# Substitutions in a minibinder against a DUF1643 protein

The target is a bacterial DUF1643 domain-containing protein.

Target sequence: MDMALSIKNNILRKAKFSIDKKHRYELSRHWDLSKSDILFIMLNPSIANEDIDDPTIKRLISFTREFKHGGFFVANLFTYITPYSKTLDTSIGLTKLNLKTIKNLVNKVDEVIYAWGNSIKEPQELKNLVKNPKCFGKNLNGTPKHPLYLSSNSKLIKFR

Starting binder sequence: MDPAIAELMRQVLAVKDRYGGRPSPALGEMKQLLFRISAAHDRGDAAGVREHSEAVRRVLREN

In silico complex, binder last:
């Protein structure tokens, strides 16, 4: 994996990519290393990298500050970079490398938050790694709500 | 990102990983120094970059 680093707006910024840059395995934002961190598990990476915050990442920064944490990591069910979830090839997401990345991040955080939206039920491989997941709420089909367009007053609940 | 600054940030993040994501005063200090290095670099202050980089290295050696 290639690690890309940036410091901008008093945030330490990181992203980890495949060598061909078609996959993003990890993204992080840290502004206070004296505080704890959280992990968000999303559906797939979009345009955010070490320099760029997309609308979803901006929402995650806001929520993580409200929750009194010093930063966060993002991992994904599917690692292929696309802004269009409809074009996502779901056959290539939960590789051994992606699951290893998620396992390592789970050990570094106070809480794991599911936020991938309504398209996929919790995979068994993820259920094996995350003991007490939280979310912003559940969709009617039991999937975790995506953070975009949520109220700034949204709170975390147990996912299961 | 400037390669020397990136290497220092990489080393600070490695210390953070060894602490299992737990906070420490040393991590807080090195984070502040990294912000100062970045600001000095952006304004072309080579002496500031060197000074703050040396400070990060001293804290890294102690941790």
């Amino acid at each position: 994996m290639d690690m890309a680093l940036s410091i901008k707006n008093n945030i330490l910024r990181k992203a980890k990519f495949s060598i061909d840059k078609k996959h993003r395995y990890e993204l992080s934002r840290h502004w206070d290393l004296s505080k704890s961190d959280i992990l968000f598990i999303m559906l797939n990476p979009s345009i955010a990298n070490e320099d760029i915050d997309d609308p979803t990442i901006k929402r995650l920064i806001s929520f993580t500050r409200e929750f009194k944490h010093g930063g966060f990591f993002v991992a994904n069910l599917f690692t292929y970079i696309t802004p269009y979830s409809k074009t996502l090839d779901t056959s290539i997401g939960l590789t051994k490398l992606n699951l290893k990345t998620i396992k390592n991040l789970v050990n570094k955080v106070d809480e794991v938050i599911y936020a991938w939206g309504n398209s996929i039920k919790e995979p068994q491989e993820l259920k094996n790694l995350v003991k007490n997941p939280k979310c912003f709420g559940k969709n009617l089909n039991g999937t975790p709500k995506h953070p975009l367009y949520l109220s700034s007053n949204s709170k975390l609940i147990k996912f299961r | 990102m400037d390669p020397a600054i990136a290497e220092l940030m990489r080393q600070v993040l490695a210390v953070k990983d060894r602490y299992g994501g737990r906070p420490s005063p040393a991590l807080g200090e090195m984070k502040q120094l990294l912000f100062r290095i970045s600001a000095a670099h952006d304004r072309g202050d080579a002496a500031g970059v060197r000074e703050h980089s040396e400070a990060v290295r001293r804290v890294l050696r102690e941790n």

Every structure and outcome here comes from computer prediction, not from laboratory measurement.

## L27->M

Binder L27, in helix 2, rests against target loop residue L33. What happens with methionine there?

Result: The mutant comes out behind in the prediction, so the starting design remains the baseline. M27 still touches target L33, but branched leucine may fit it more snugly than a flexible chain does.

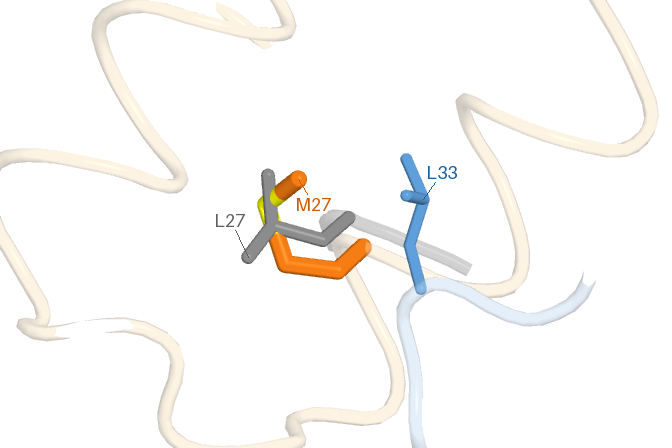
L27->M beside target L33, with the old side chain gray, the new one orange and the target blue. Throughout, dashed lines are the polar contacts of just the one model drawn; the text follows the consensus of the predictions, so the two can differ.

## H52->L

Binder H52, in helix 3, has no lasting contact with the target. Does leucine make a difference?

Result: The prediction is essentially unchanged, and the baseline stays. L52 makes no steady contact either, which probably explains the indifference.

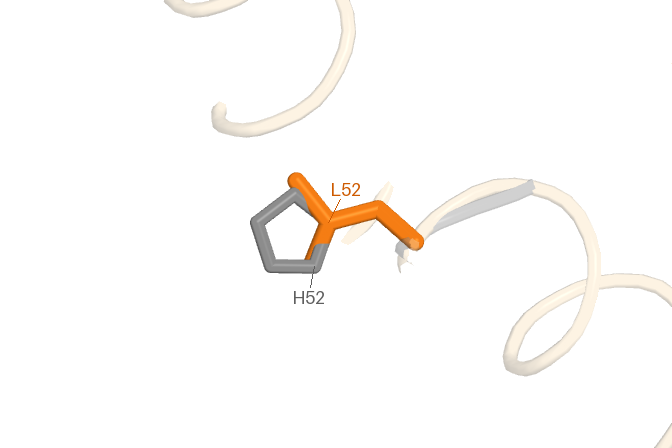
H52->L, with no target residue near enough to draw.

## L13->F

In helix 1, binder L13 only grazes target strand residues L5 and K14. How does an aromatic ring fare?

Result: This mutant outperforms the baseline in silico and replaces it. F13 lies against target L12 and H30, suggesting that the larger ring reaches surface that leucine leaves uncovered.

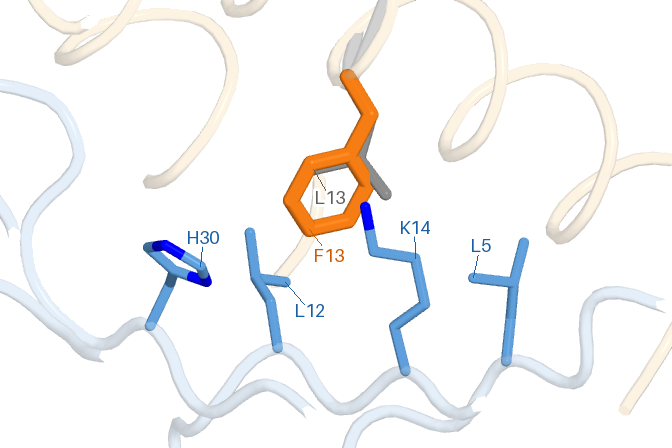
L13->F with target L5, L12, K14 and H30.

## M9->Q

Binder M9, in helix 1, sits against the target's hydrophobic L5, I7 and L12. What does polar glutamine do here?

Result: Mutant and baseline come out level, so M9 stays. Q9 keeps target L5 and I7, loses L12 and hydrogen-bonds to the backbone of target S6 and R13. Binder F13 trades target H30 for K14. The hydrogen bonds may offset the lost nonpolar contact.

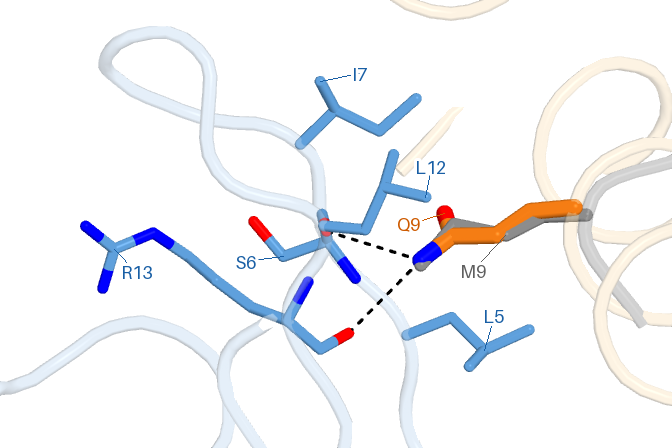
M9->Q with target L5, S6, I7, L12 and R13.

## M9->L

How does leucine compare with binder M9 on that same patch of target L5, I7 and L12?

Result: The prediction puts the mutant ahead, and it becomes the baseline. L9 keeps methionine's partners, while binder F13 gains target K14, binder K31 gains target L12 and binder L34 gains target I7. Leucine's less flexible shape may let both helices settle closer.

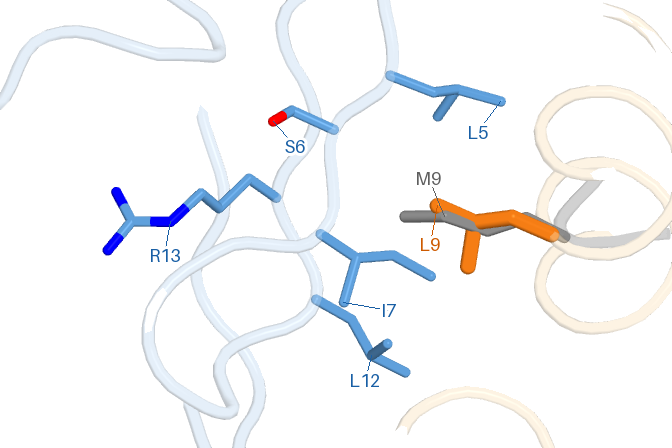
M9->L with target L5, S6, I7, L12 and R13.

## L9->V

Binder L9 now covers target L5, I7 and L12. What if it becomes the smaller valine?

Result: The mutant underperforms by a wide margin in silico, and L9 is kept. V9 misses target L12, and binder L34 loses target I7. Valine is probably too short and, unlike glutamine, offers no side-chain hydrogen bonds in return. It also favors helices less.

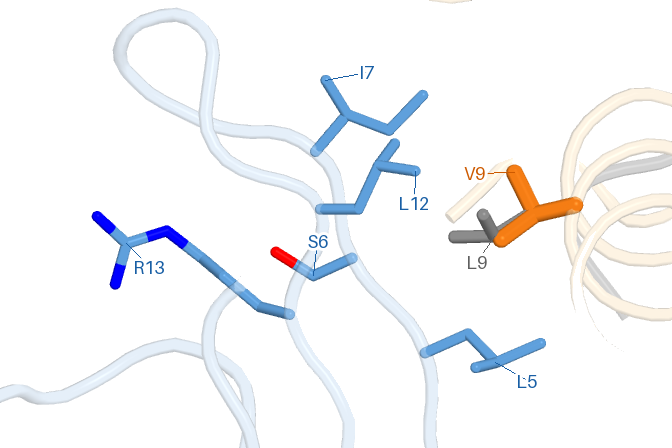
L9->V with target L5, S6, I7, L12 and R13.

## D17->M

Binder D17, in helix 1, forms a salt bridge with K108 on a target helix. How does uncharged methionine fare?

Result: It comes out far behind in the prediction, so D17 remains. M17 touches target F73 and K108 and makes a backbone hydrogen bond with K108, while binder K16 picks up target H30. These contacts apparently cannot replace the charge pair.

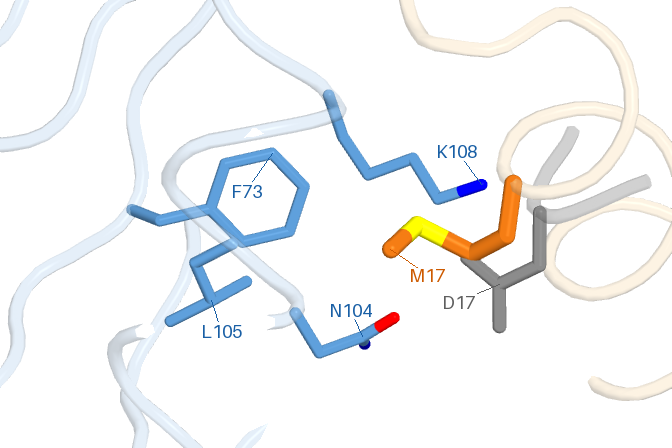
D17->M with target F73, N104, L105 and K108.

## F35->Y

From helix 2, binder F35 spreads over target I7, N10, I11 and L12. What does an added hydroxyl do?

Result: In silico, the mutant heavily underperforms the baseline, which stands. Y35 retains only target N10. Binder M1 loses target L5 and I7, and binder L9 loses target L12, although binder L9, F13 and K16 gain target S6, R13 and H30, respectively. The polar hydroxyl probably suits this largely nonpolar site poorly and shifts the binder.

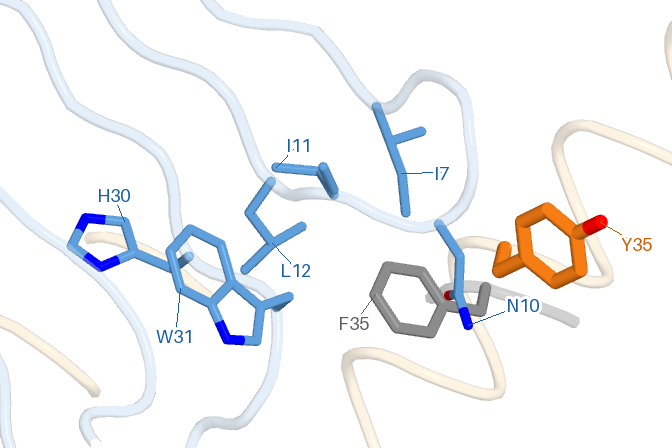
F35->Y with target I7, N10, I11, L12, H30 and W31.

## R10->Y

Binder R10, in helix 1, lies along target strand residues M3 and L5. How does tyrosine compare?

Result: The mutant falls behind in the prediction and is dropped. Y10 keeps target M3 but not L5, and binder K16 gains target H30. A bulky, rigid ring may fit here less easily than a flexible chain.

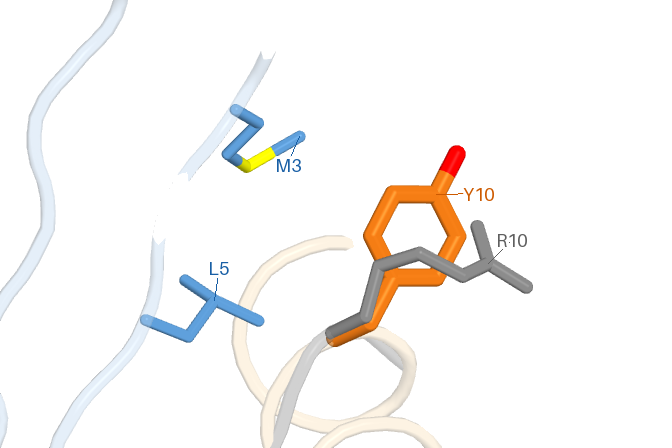
R10->Y with target M3 and L5.

## K31->A

Binder K31, in helix 2, touches target L12 and L33. What follows from trimming it to alanine?

Result: The mutant comes out ahead in the prediction and is the new baseline. A31 touches only target L33, and binder F13 loses target H30. However, binder S24 gains a backbone-to-backbone hydrogen bond with target L33, and binder F35 reaches target W31. Removing a long, charged chain from between leucines plausibly lets the target loop approach.

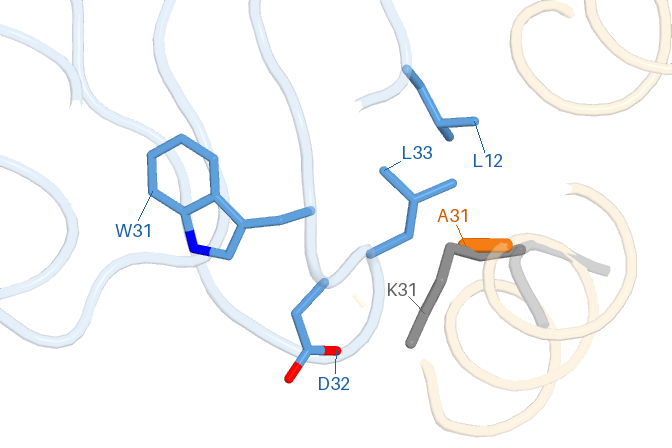
K31->A with target L12, W31, D32 and L33.

## S24->K

Binder loop residue S24 now hydrogen-bonds to target L33, backbone to backbone. What does lysine change?

Result: The prediction hardly moves, and S24 stays. K24 lacks the hydrogen bond and merely brushes target L33 and S34, so that bond seems dispensable.

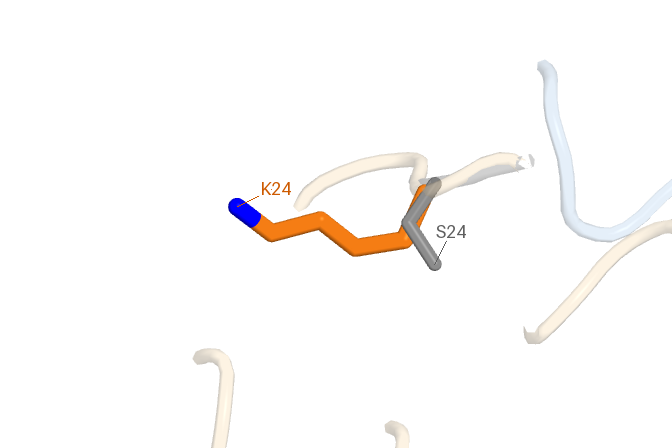
S24->K, with no target residue close enough to show.

## F13->I

In the current baseline, binder F13 contacts target L5, L12 and K14. How does isoleucine do in its place?

Result: The two perform about equally in silico, and F13 is retained. I13 only skims target L5 and K14, much as the original leucine did, so the contacts do not explain the tie. The ring may matter less after the substitutions at binder positions 9 and 31.

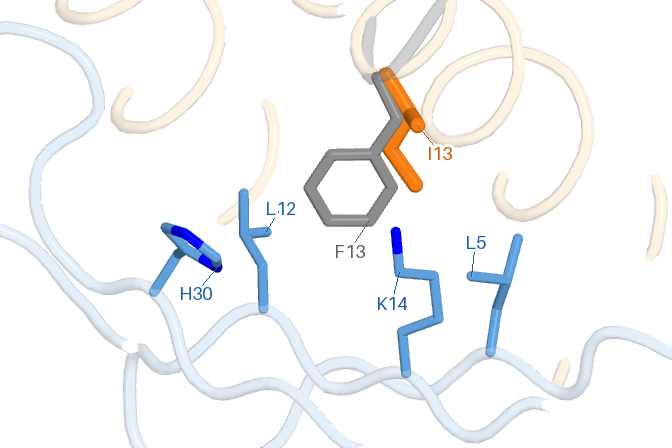
F13->I with target L5, L12, K14 and H30.

## F35->L

Binder F35 now meets target I7, N10, I11, L12 and W31. What happens with leucine?

Result: Neither comes out ahead in the prediction, so the baseline holds. L35 keeps target N10, I11 and L12. Binder L34 loses target L12, while binder Q32 gains a hydrogen bond to the backbone of target W31. Taken with the tyrosine mutant, this suggests that nonpolar character matters more here than aromaticity.

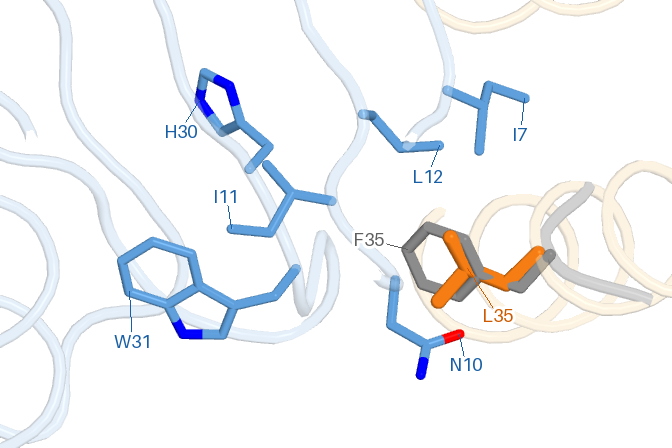
F35->L with target I7, N10, I11, L12, H30 and W31.

## L27->R

Binder L27 still leans on target L33. How does charged arginine fare there?

Result: The mutant underperforms in silico, leaving L27 in place. R27 still meets target L33, while binder F13 regains target H30 and binder P23 adds target S36. Like methionine, arginine is long and flexible and may match target L33 less closely than leucine does.

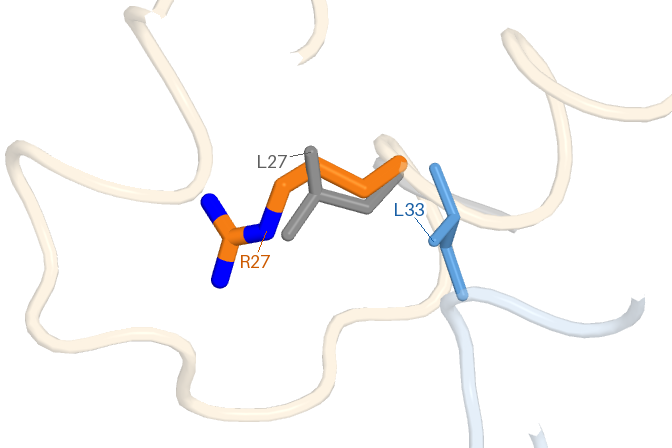
L27->R beside target L33.

## Q32->I

Binder Q32, in helix 2, makes only glancing contact with target W31. What does hydrophobic isoleucine do?

Result: The predicted outcome is much the same, and Q32 stays. I32 finds no steady partner, though binder P23 gains target S36. The position probably lies too far out to matter much.

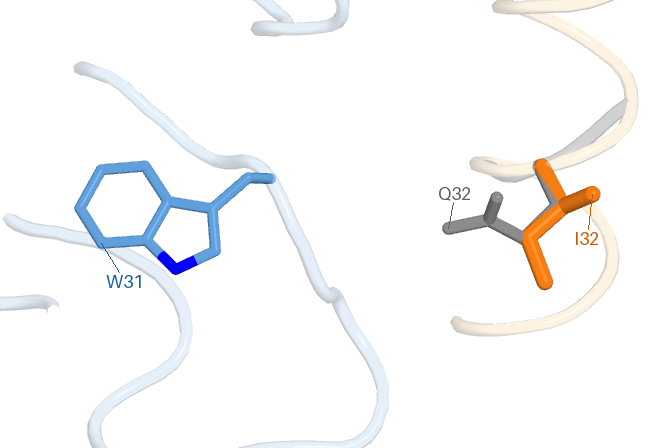
Q32->I near target W31.

## R10->Q

Binder R10 still contacts target M3 and L5. How does the shorter, neutral glutamine compare?

Result: It draws level with the baseline in silico and is not carried forward. Q10 touches only target M3, just as tyrosine did, so losing target L5 cannot alone explain tyrosine's setback. Flexibility may count for more here than charge.

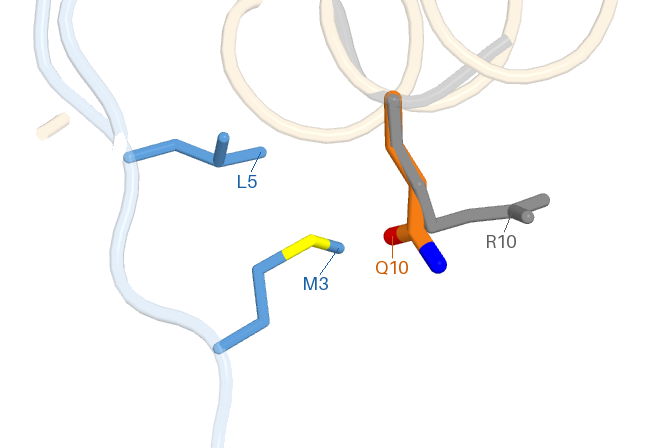
R10->Q with target M3 and L5.

## The final design

The best design carries M9->L, L13->F and K31->A. It comes out far ahead of the starting binder in the prediction, and its interface is modelled with confidence.

Final binder sequence: MDPAIAELLRQVFAVKDRYGGRPSPALGEMAQLLFRISAAHDRGDAAGVREHSEAVRRVLREN

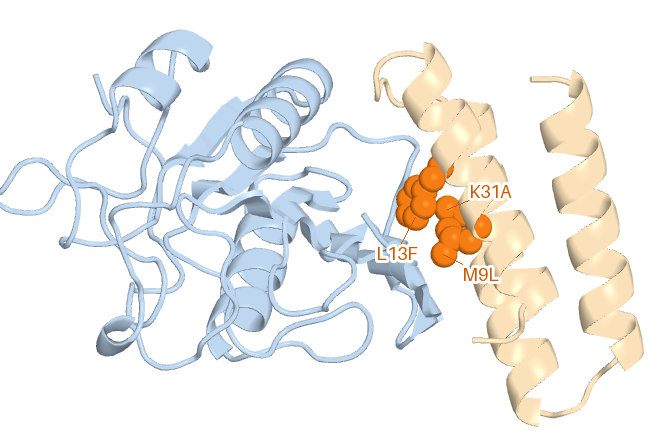
The final complex, with the target pale blue, the binder pale orange and the side chains that differ from the start as orange spheres.

## What this target wants from a binder

The predictions favor nonpolar cover for target L5, I7 and L12, supplied mainly by binder positions 9, 13, 34 and 35. Leucine does best at 9, where glutamine matches methionine and the short valine is costly. Phenylalanine improves on leucine at 13, although isoleucine later does about as well. Position 35 accepts phenylalanine or leucine, but tyrosine should be avoided.

Against target L33, the predictions favor leucine over methionine or arginine at binder position 27, and small alanine over lysine at 31.

Target K108 appears to want an acidic partner, so binder D17 is worth keeping. Binder K16 also forms a salt bridge, with target D37, but no mutant tests it. Beside target M3, binder position 10 does better with flexible arginine or glutamine than with tyrosine. The substitutions tried at binder positions 24, 32 and 52 make little predicted difference.